Scientist: The target is a cupin domain-containing protein from the Terrabacteria group.

Target sequence: MSQSPDPVGGERGGVVRLSELEPRTDLPGHPGLSAYRFVRPPEALSRWLLVTLDVVEHGGGIDLHHHAGLDADHAYYVIEGTVTATIGDETFEAGPDSLLVFPSGMRHGLTVTSETGARLLRLGASPTGRASGGSVFVQEEIAAEEDVERSPCHH

Starting minibinder sequence: GQFEYFMEILNAMTKRELRGYMRQSIKLMRKNAELFGEENVAAVEALLAEVLADENLSDASEELKAYKRRFAEIMERSPGFDKFMDIMSDP

Predicted complex (target, then binder):
């Protein structure tokens, strides 16, 4: 068996149905967001592709962050609802049938502005098969800087 | 393995990023202290305190590299490491 010296993903395709998925509601930095993980590399179905449906309440979203050490592009396709998104240093409004693109290394975040919430297809792709990991939230960086100001040298 | 991947993630971080990442990691560990073990959560907290107090720390320093390895070693020995990687790695 020399066909797959690494973890094997994607030998056979398949169908993943939303009704068979349990939502994740415990993700740090994802307020009001329920994540339905369809495909997540390097898990069995795919080497490179990440696909998650995010169902998000009004005012919820994903806090501003970036991915340290991750060589992966991410995108959000807006199925339903409206968002305000930060991509790098710019802010955008986006509604249904929009694609928000976050090249590797670029900080990003979004807040759902539509009263009825939003449905977003979260996409990731990586040439190394590691389309997730290393999320560093900007607010945690800021808070840690404040902690430096209160470190033992303030005694 | 997951340890090597975690080290790749950490090695790409600046000191500012590492401090924030450790802070958010502690929050997750505290919410799940039974899984990670109080001893391991306290170890990461103490390590972050060392990192925060180190006035000579720079992004290219051997000291920063050593902190990253110490953090990764605590996390790897923690019973909840696989769950941590599962939760904290979601984009």
């Amino acid at each position: 068996m020399s066909q797959s010296p690494d973890p094997v993903g994607g030998e056979r395709g398949g169908v993943v149905r939303l009704s068979e998925l349990e939502p994740r509601t415990d993700l740090p930095g994802h307020p009001g967001l329920s994540a339905y993980r369809f495909v997540r590399p390097p898990e069995a179905l795919s080497r490179w592709l990440l696909v998650t449906l995010d169902v998000v309440e009004h005012g919820g979203g994903i806090d501003l962050h970036h991915h340290a050490g991750l060589d992966a592009d991410h995108a959000y396709y807006v199925i339903e609802g409206t968002v305000t998104a930060t991509i790098g240093d710019e802010t955008f409004e986006a509604g249904p049938d929009s694609l928000l693109v976050f090249p590797s290394g670029m900080r990003h975040g979004l807040t759902v502005t539509s009263e009825t919430g939003a449905r977003l297809l979260r996409l990731g792709a990586s040439p190394t098969g590691r389309a997730s990991g290393g999320s560093v939230f900007v607010q945690e960086e800021i808070a840690a800087e404040e902690d430096v100001e209160r470190s033992p040298c303030h005694h | 393995g997951q340890f090597e991947y975690f080290m790749e993630i950490l090695n790409a971080m600046t000191k500012r990023e590492l401090r924030g990442y450790m802070r958010q990691s502690i929050k997750l560990m505290r919410k799940n202290a039974e899984l990670f073990g109080e001893e391991n959560v306290a170890a990461v907290e103490a390590l972050l305190a060392e990192v925060l107090a180190d006035e000579n720390l720079s992004d290219a320093s051997e000291e920063l590299k050593a902190y990253k390895r110490r953090f990764a070693e605590i996390m790897e020995r923690s019973p909840g490491f696989d769950k941590f990687m599962d939760i904290m790695s979601d984009p």

Every structure and outcome here is computed, and none is measured.

The first variant has leucine in place of the binder's Ile87, which sits in helix 5 against the target's Pro28. Is it predicted to bind less well than the starting design?

Colleague: No, comparable binding is predicted. Leucine only grazes the target's Arg24, Leu27 and Pro28, so close contact here may matter little. Only improvements are carried forward, and Ile87 stays.

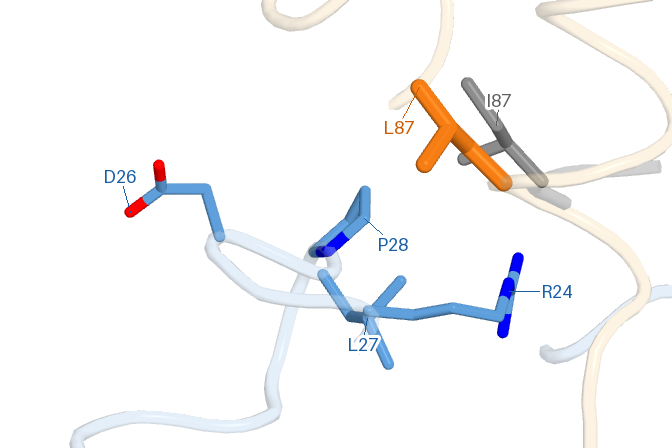
Leucine in place of Ile87, with target Arg24, Asp26, Leu27 and Pro28; the old side chain is gray, the new one orange and the target's residues blue. The close-ups each come from a single predicted structure, whose polar contacts are dashed; the text follows the consensus of the predictions, so the two can differ.

Scientist: The binder's Lys27, in helix 2, forms a salt bridge with the target's Glu140. How does a variant with phenylalanine there fare?

Colleague: It is predicted to fare worse. The ring finds no lasting contact with the target, and losing the charge pair probably accounts for the drop.

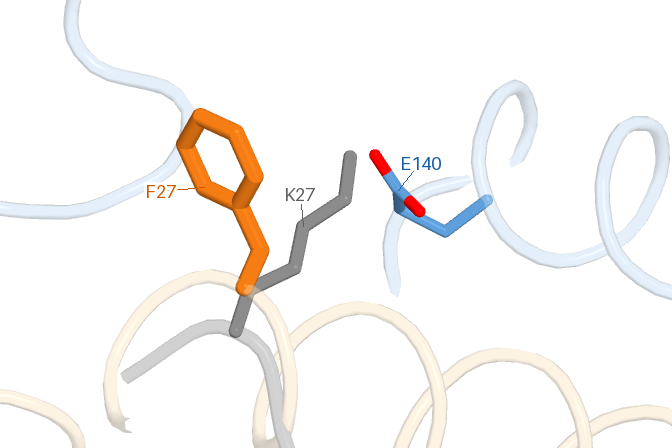
Phenylalanine in place of Lys27, with target Glu140.

Scientist: Take valine in place of the binder's Ala12, which touches the target's Gly69 from helix 1. My claim is that it is predicted to bind better. Agree or disagree?

Colleague: Disagree; it's predicted to be about equal. Valine touches the same glycine, and its extra bulk seems to add little.

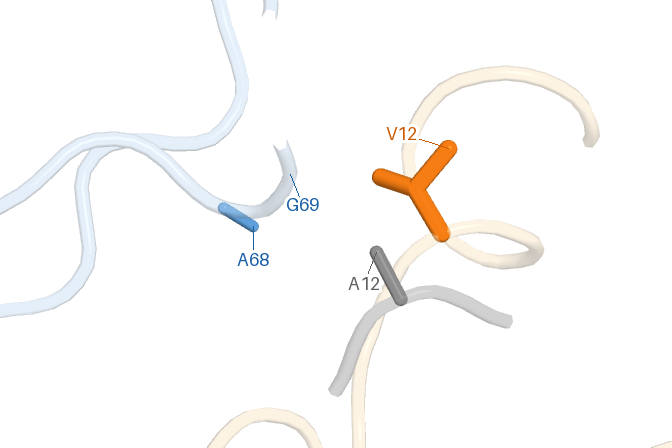
Valine in place of Ala12, with target Ala68 and Gly69.

Scientist: The binder's Arg23, in helix 2, forms salt bridges with the target's Glu140 and Asp147 and lies across its Ala143 and Ala144. Does phenylalanine there make a weaker or stronger partner, as modelled?

Colleague: Weaker, by prediction. The ring still meets those alanines and the target's Asp147, but the salt bridges are gone. Nonpolar contact apparently cannot replace a positive charge along this acidic helix.

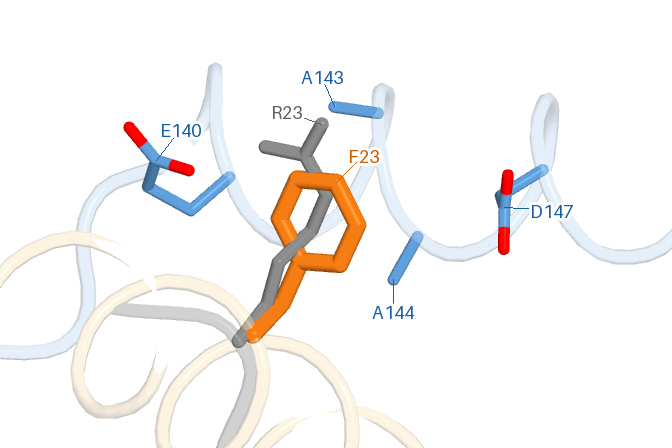
Phenylalanine in place of Arg23, with target Glu140, Ala143, Ala144 and Asp147.

Scientist: Is binding expected to weaken with threonine in place of the binder's Ala12, next to the target's Gly69?

Colleague: No, similar binding is expected. Threonine keeps that contact and hydrogen-bonds to the backbone of the target's Ala68. Meanwhile the binder's Ser89 and Asp90 lose backbone hydrogen bonds to the target, which may offset the gain.

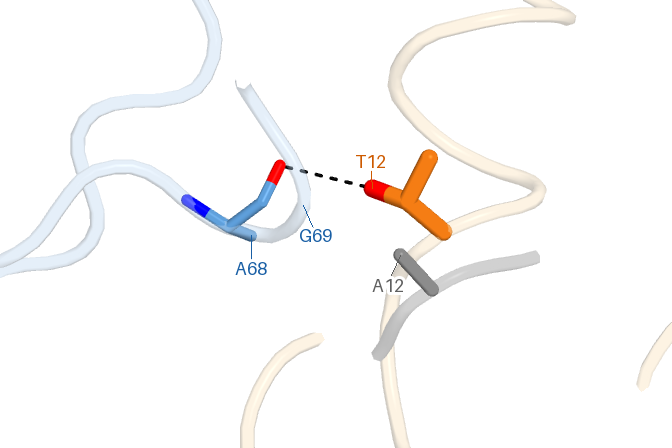
Threonine in place of Ala12, with target Ala68 and Gly69.

Scientist: Could you describe how tyrosine fares in place of the binder's Arg23, the residue bridging the target's Glu140 and Asp147?

Colleague: It fares worse in the predictions. Tyrosine lies against both acids and the target's Ala143 and Ala144, yet forms no salt bridge. Its hydroxyl seems a poor substitute for the charge.

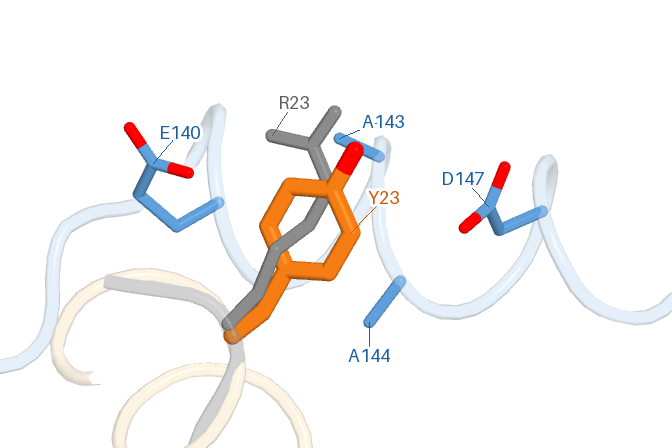
Tyrosine in place of Arg23, with target Glu140, Ala143, Ala144 and Asp147.

Scientist: The binder's Glu55, in a loop, just brushes the target's Cys153. Suppose I claim that leucine there improves predicted binding. Do you agree?

Colleague: I disagree; computed binding is about the same. Leucine makes no persistent contact, and the glutamate probably had little to lose.

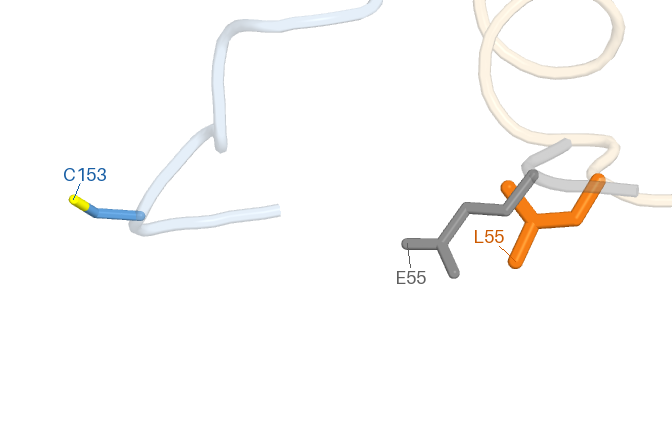
Leucine in place of Glu55, with target Cys153.

Scientist: Next is aspartate in place of the binder's Glu17, in helix 2, which touches the target's His66 and sits near the like charge of its Glu141. Weaker or stronger?

Colleague: Apparently neither, as modelled. Aspartate hydrogen-bonds to that histidine but remains near the target's Glu141, so any repulsion presumably persists.

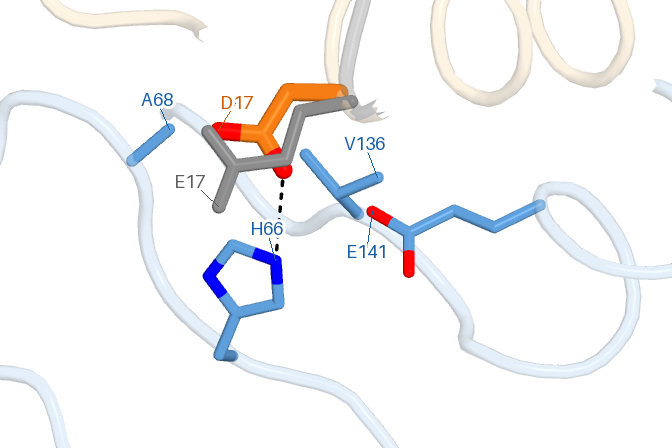
Aspartate in place of Glu17, with target His66, Ala68, Val136 and Glu141.

Scientist: The binder's Leu52, in helix 3, rests against the target's Asp147. Would a variant with tyrosine there be expected to bind less well?

Colleague: No, it is expected to bind better. Tyrosine spreads over the target's Ala144, Asp147 and Val148 and hydrogen-bonds to the aspartate. A ring tipped with a hydrogen-bond donor likely suits this partly nonpolar, partly acidic patch. The Tyr52 variant becomes the best design so far.

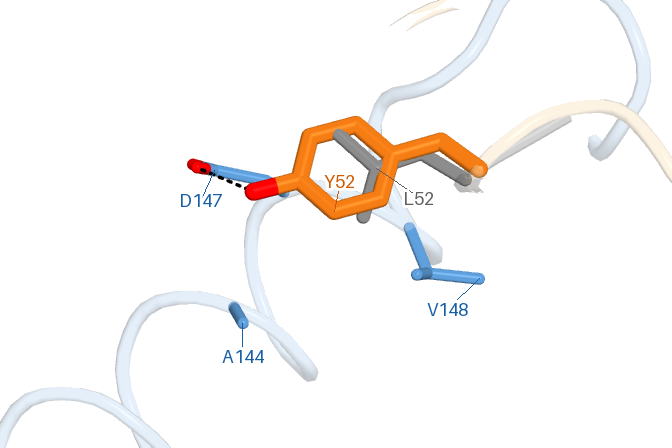
Tyrosine in place of Leu52, with target Ala144, Asp147 and Val148.

Scientist: On that design, how does glutamate fare in place of the binder's Arg23, which pairs with the target's Glu140 and Asp147?

Colleague: Far worse, the predictions say. The salt bridges vanish, and a negative charge now sits near the target's Asp147. Attraction has probably turned to repulsion, and the binder's Arg16, Arg19 and Tyr21 lose contacts as well.

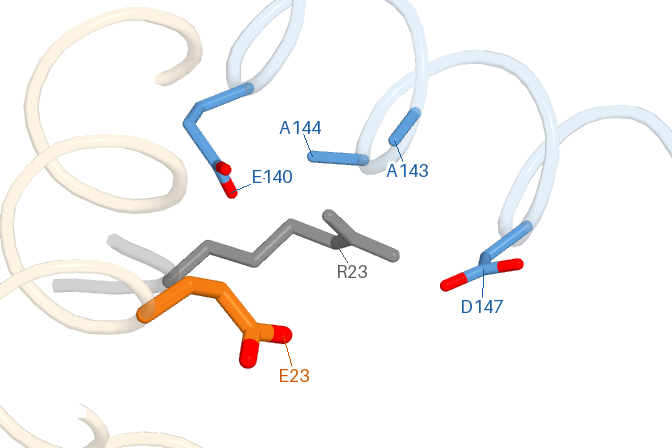
Glutamate in place of Arg23, with target Glu140, Ala143, Ala144 and Asp147.

Scientist: The binder's Arg16, in helix 2, forms salt bridges with the target's Glu141 and Glu145. I claim that tyrosine there beats the best design so far. Agree or disagree?

Colleague: Disagree; it is predicted to bind worse. Tyrosine only skims those glutamates, which suggests that they need a long, positive side chain to engage them.

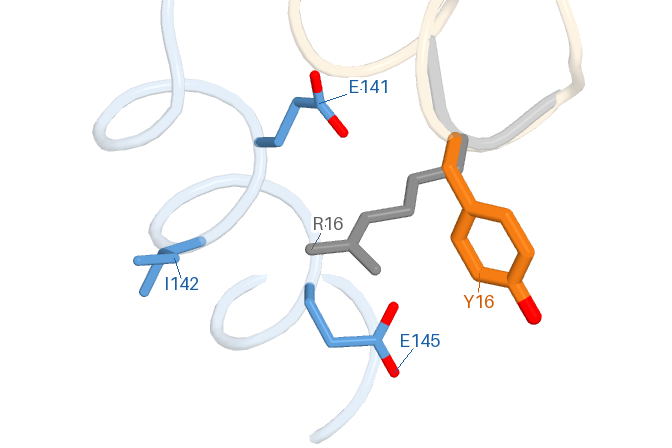
Tyrosine in place of Arg16, with target Glu141, Ile142 and Glu145.

Scientist: Now glutamine in place of the binder's Tyr52, which covers the target's Ala144 and Val148 and hydrogen-bonds to its Asp147. Is that modelled as a weaker or stronger partner?

Colleague: Weaker, it appears from the predictions. Glutamine touches the target's Val148 and hydrogen-bonds to the backbone of its Ala144, but lets go of the aspartate. The new bond seems not to make up for the ring and its hydroxyl.

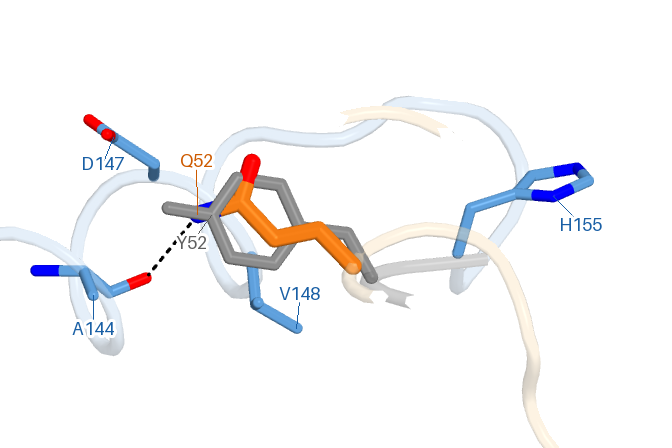
Glutamine in place of Tyr52, with target Ala144, Asp147, Val148 and His155.

Scientist: The binder ends in a loop at Pro91, which touches the target's His74 and Arg122 and hydrogen-bonds through its backbone to the target's His30. Is a variant with methionine there expected to bind less well?

Colleague: No, better binding is expected. Methionine nestles among the target's Leu27, Pro28, His30, Ser135 and Phe137, and its backbone hydrogen-bonds to that serine. The flexible, nonpolar side chain probably fills a largely hydrophobic site beyond proline's reach. The best design so far now carries Tyr52 and Met91.

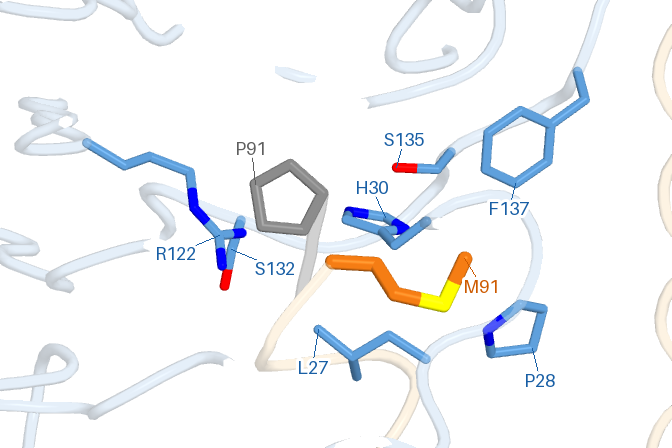
Methionine in place of Pro91, with target Leu27, Pro28, His30, Arg122, Ser132, Ser135 and Phe137.

Scientist: Against that design, how does phenylalanine fare in place of the binder's Tyr52, the hydrogen-bond partner of the target's Asp147?

Colleague: Its computed binding is worse. The ring still covers the target's Ala144, Asp147 and Val148, but the hydrogen bond is gone. Since this swap removes only the hydroxyl, that group very likely contributes to tyrosine's advantage.

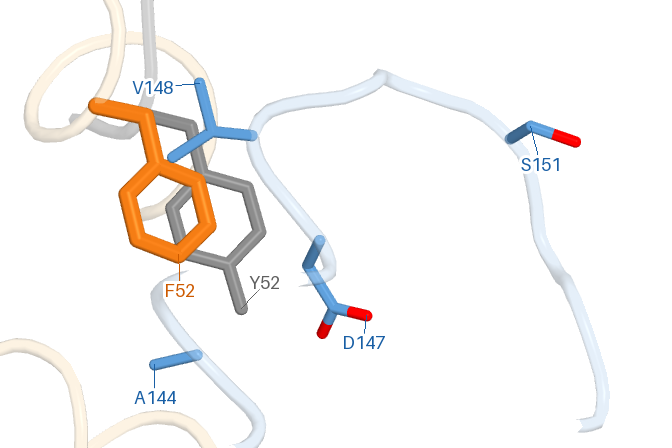
Phenylalanine in place of Tyr52, with target Ala144, Asp147, Val148 and Ser151.

Scientist: Consider arginine in place of the binder's Glu55, now in faint contact with the target's Cys153 and His154. I say its computed binding is better. Agreed?

Colleague: No, it's predicted to be about equal. Arginine meets the target's Cys153 and hydrogen-bonds to the backbone of its Val148. The contacts don't explain why this brings no gain.

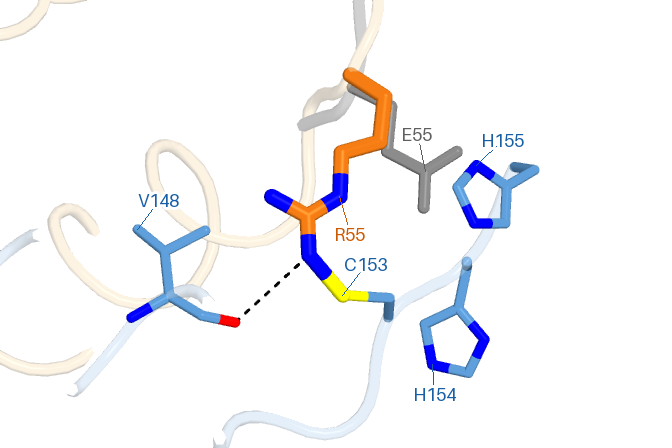
Arginine in place of Glu55, with target Val148, Cys153, His154 and His155.

Scientist: What about glutamate in place of the binder's Tyr52, which lies over the target's Ala144, Asp147 and Val148? Weaker or stronger?

Colleague: Weaker, as modelled. Glutamate still reaches the valine but brings a like charge close to the aspartate. Repulsion probably adds to the cost of losing the ring and its hydrogen bond.

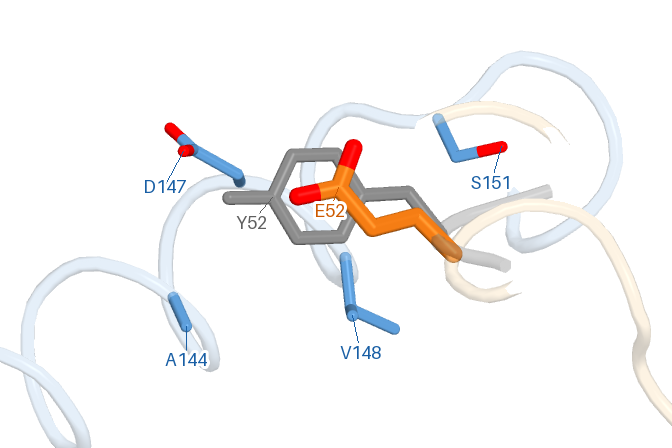
Glutamate in place of Tyr52, with target Ala144, Asp147, Val148 and Ser151.

Scientist: The binder's Leu28, in helix 2, leans on the target's Pro28. Is binding predicted to weaken with arginine in place of that leucine?

Colleague: No, comparable binding is expected. Arginine touches the same proline and gains no salt bridge, so its hydrocarbon stem may simply stand in for leucine.

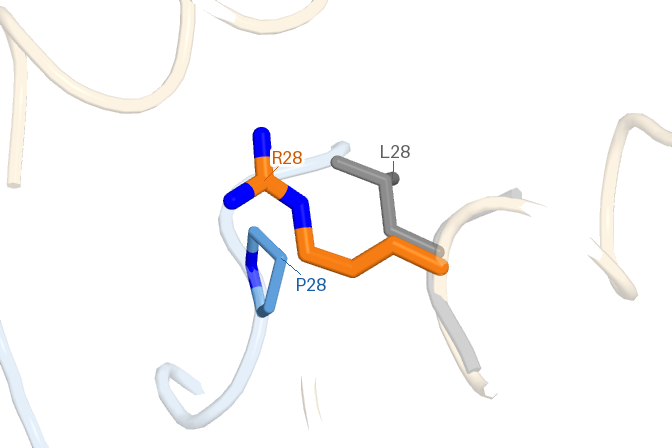
Arginine in place of Leu28, with target Pro28.

Scientist: The binder's Arg19, in helix 2, forms a salt bridge with the target's Glu145 and touches its Val148. How does isoleucine fare there?

Colleague: It is predicted to fare far worse. Isoleucine gives up both partners and touches the target's Ala144, while the binder's Tyr52 loses contact with that alanine. The missing salt bridge is the likely cause, perhaps compounded by disturbance of the tyrosine.

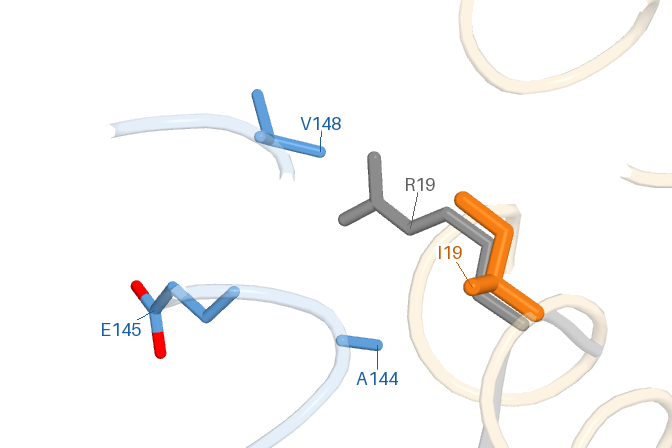
Isoleucine in place of Arg19, with target Ala144, Glu145 and Val148.

Scientist: Which design is best overall?

Colleague: The one with tyrosine in place of Leu52 and methionine in place of Pro91. It is predicted to bind far better than the starting design, and its interface is modelled with confidence.

Final sequence: GQFEYFMEILNAMTKRELRGYMRQSIKLMRKNAELFGEENVAAVEALLAEVYADENLSDASEELKAYKRRFAEIMERSPGFDKFMDIMSDM

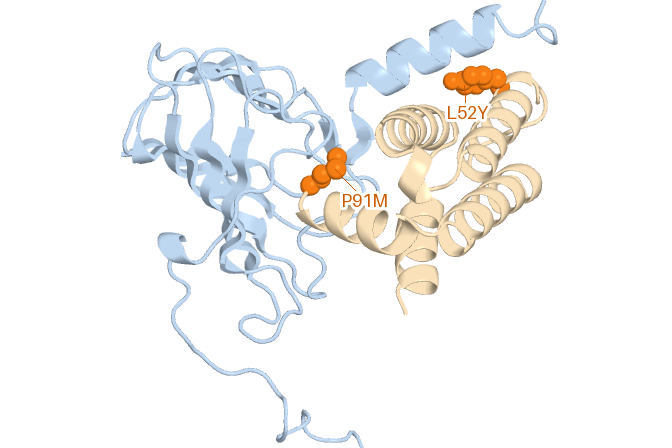
The whole final complex, with the target pale blue, the binder pale orange and the binder's changed side chains, Tyr52 and Met91, as orange spheres.

Scientist: So what does this target want from a binder?

Colleague: The predictions favor long, positive side chains facing the target's acidic helix, from Glu140 to Val148. The binder's Arg16, Arg19, Arg23 and Lys27 supply them. At binder position 52 they favor tyrosine, apparently because it combines a ring with a hydroxyl for the target's Asp147. At position 91 they favor methionine over proline, probably for its nonpolar reach toward the target's Leu27, Pro28 and Phe137.

In the modelled complex, the binder's Asp86 and Asp90 also pair with the target's Arg24, Arg37 and Arg40, and the binder's Tyr5 and Gln24 hydrogen-bond to the target's backbone, though no swap tests these positions. The swaps at binder positions 12, 17, 28, 55 and 87 make little predicted difference, even when they add a hydrogen bond.

The predictions argue against trading the binder's positive residues along the acidic helix for aromatic or nonpolar ones, removing the hydroxyl of its Tyr52, or putting a negative charge near the target's Asp147, above all at binder position 23.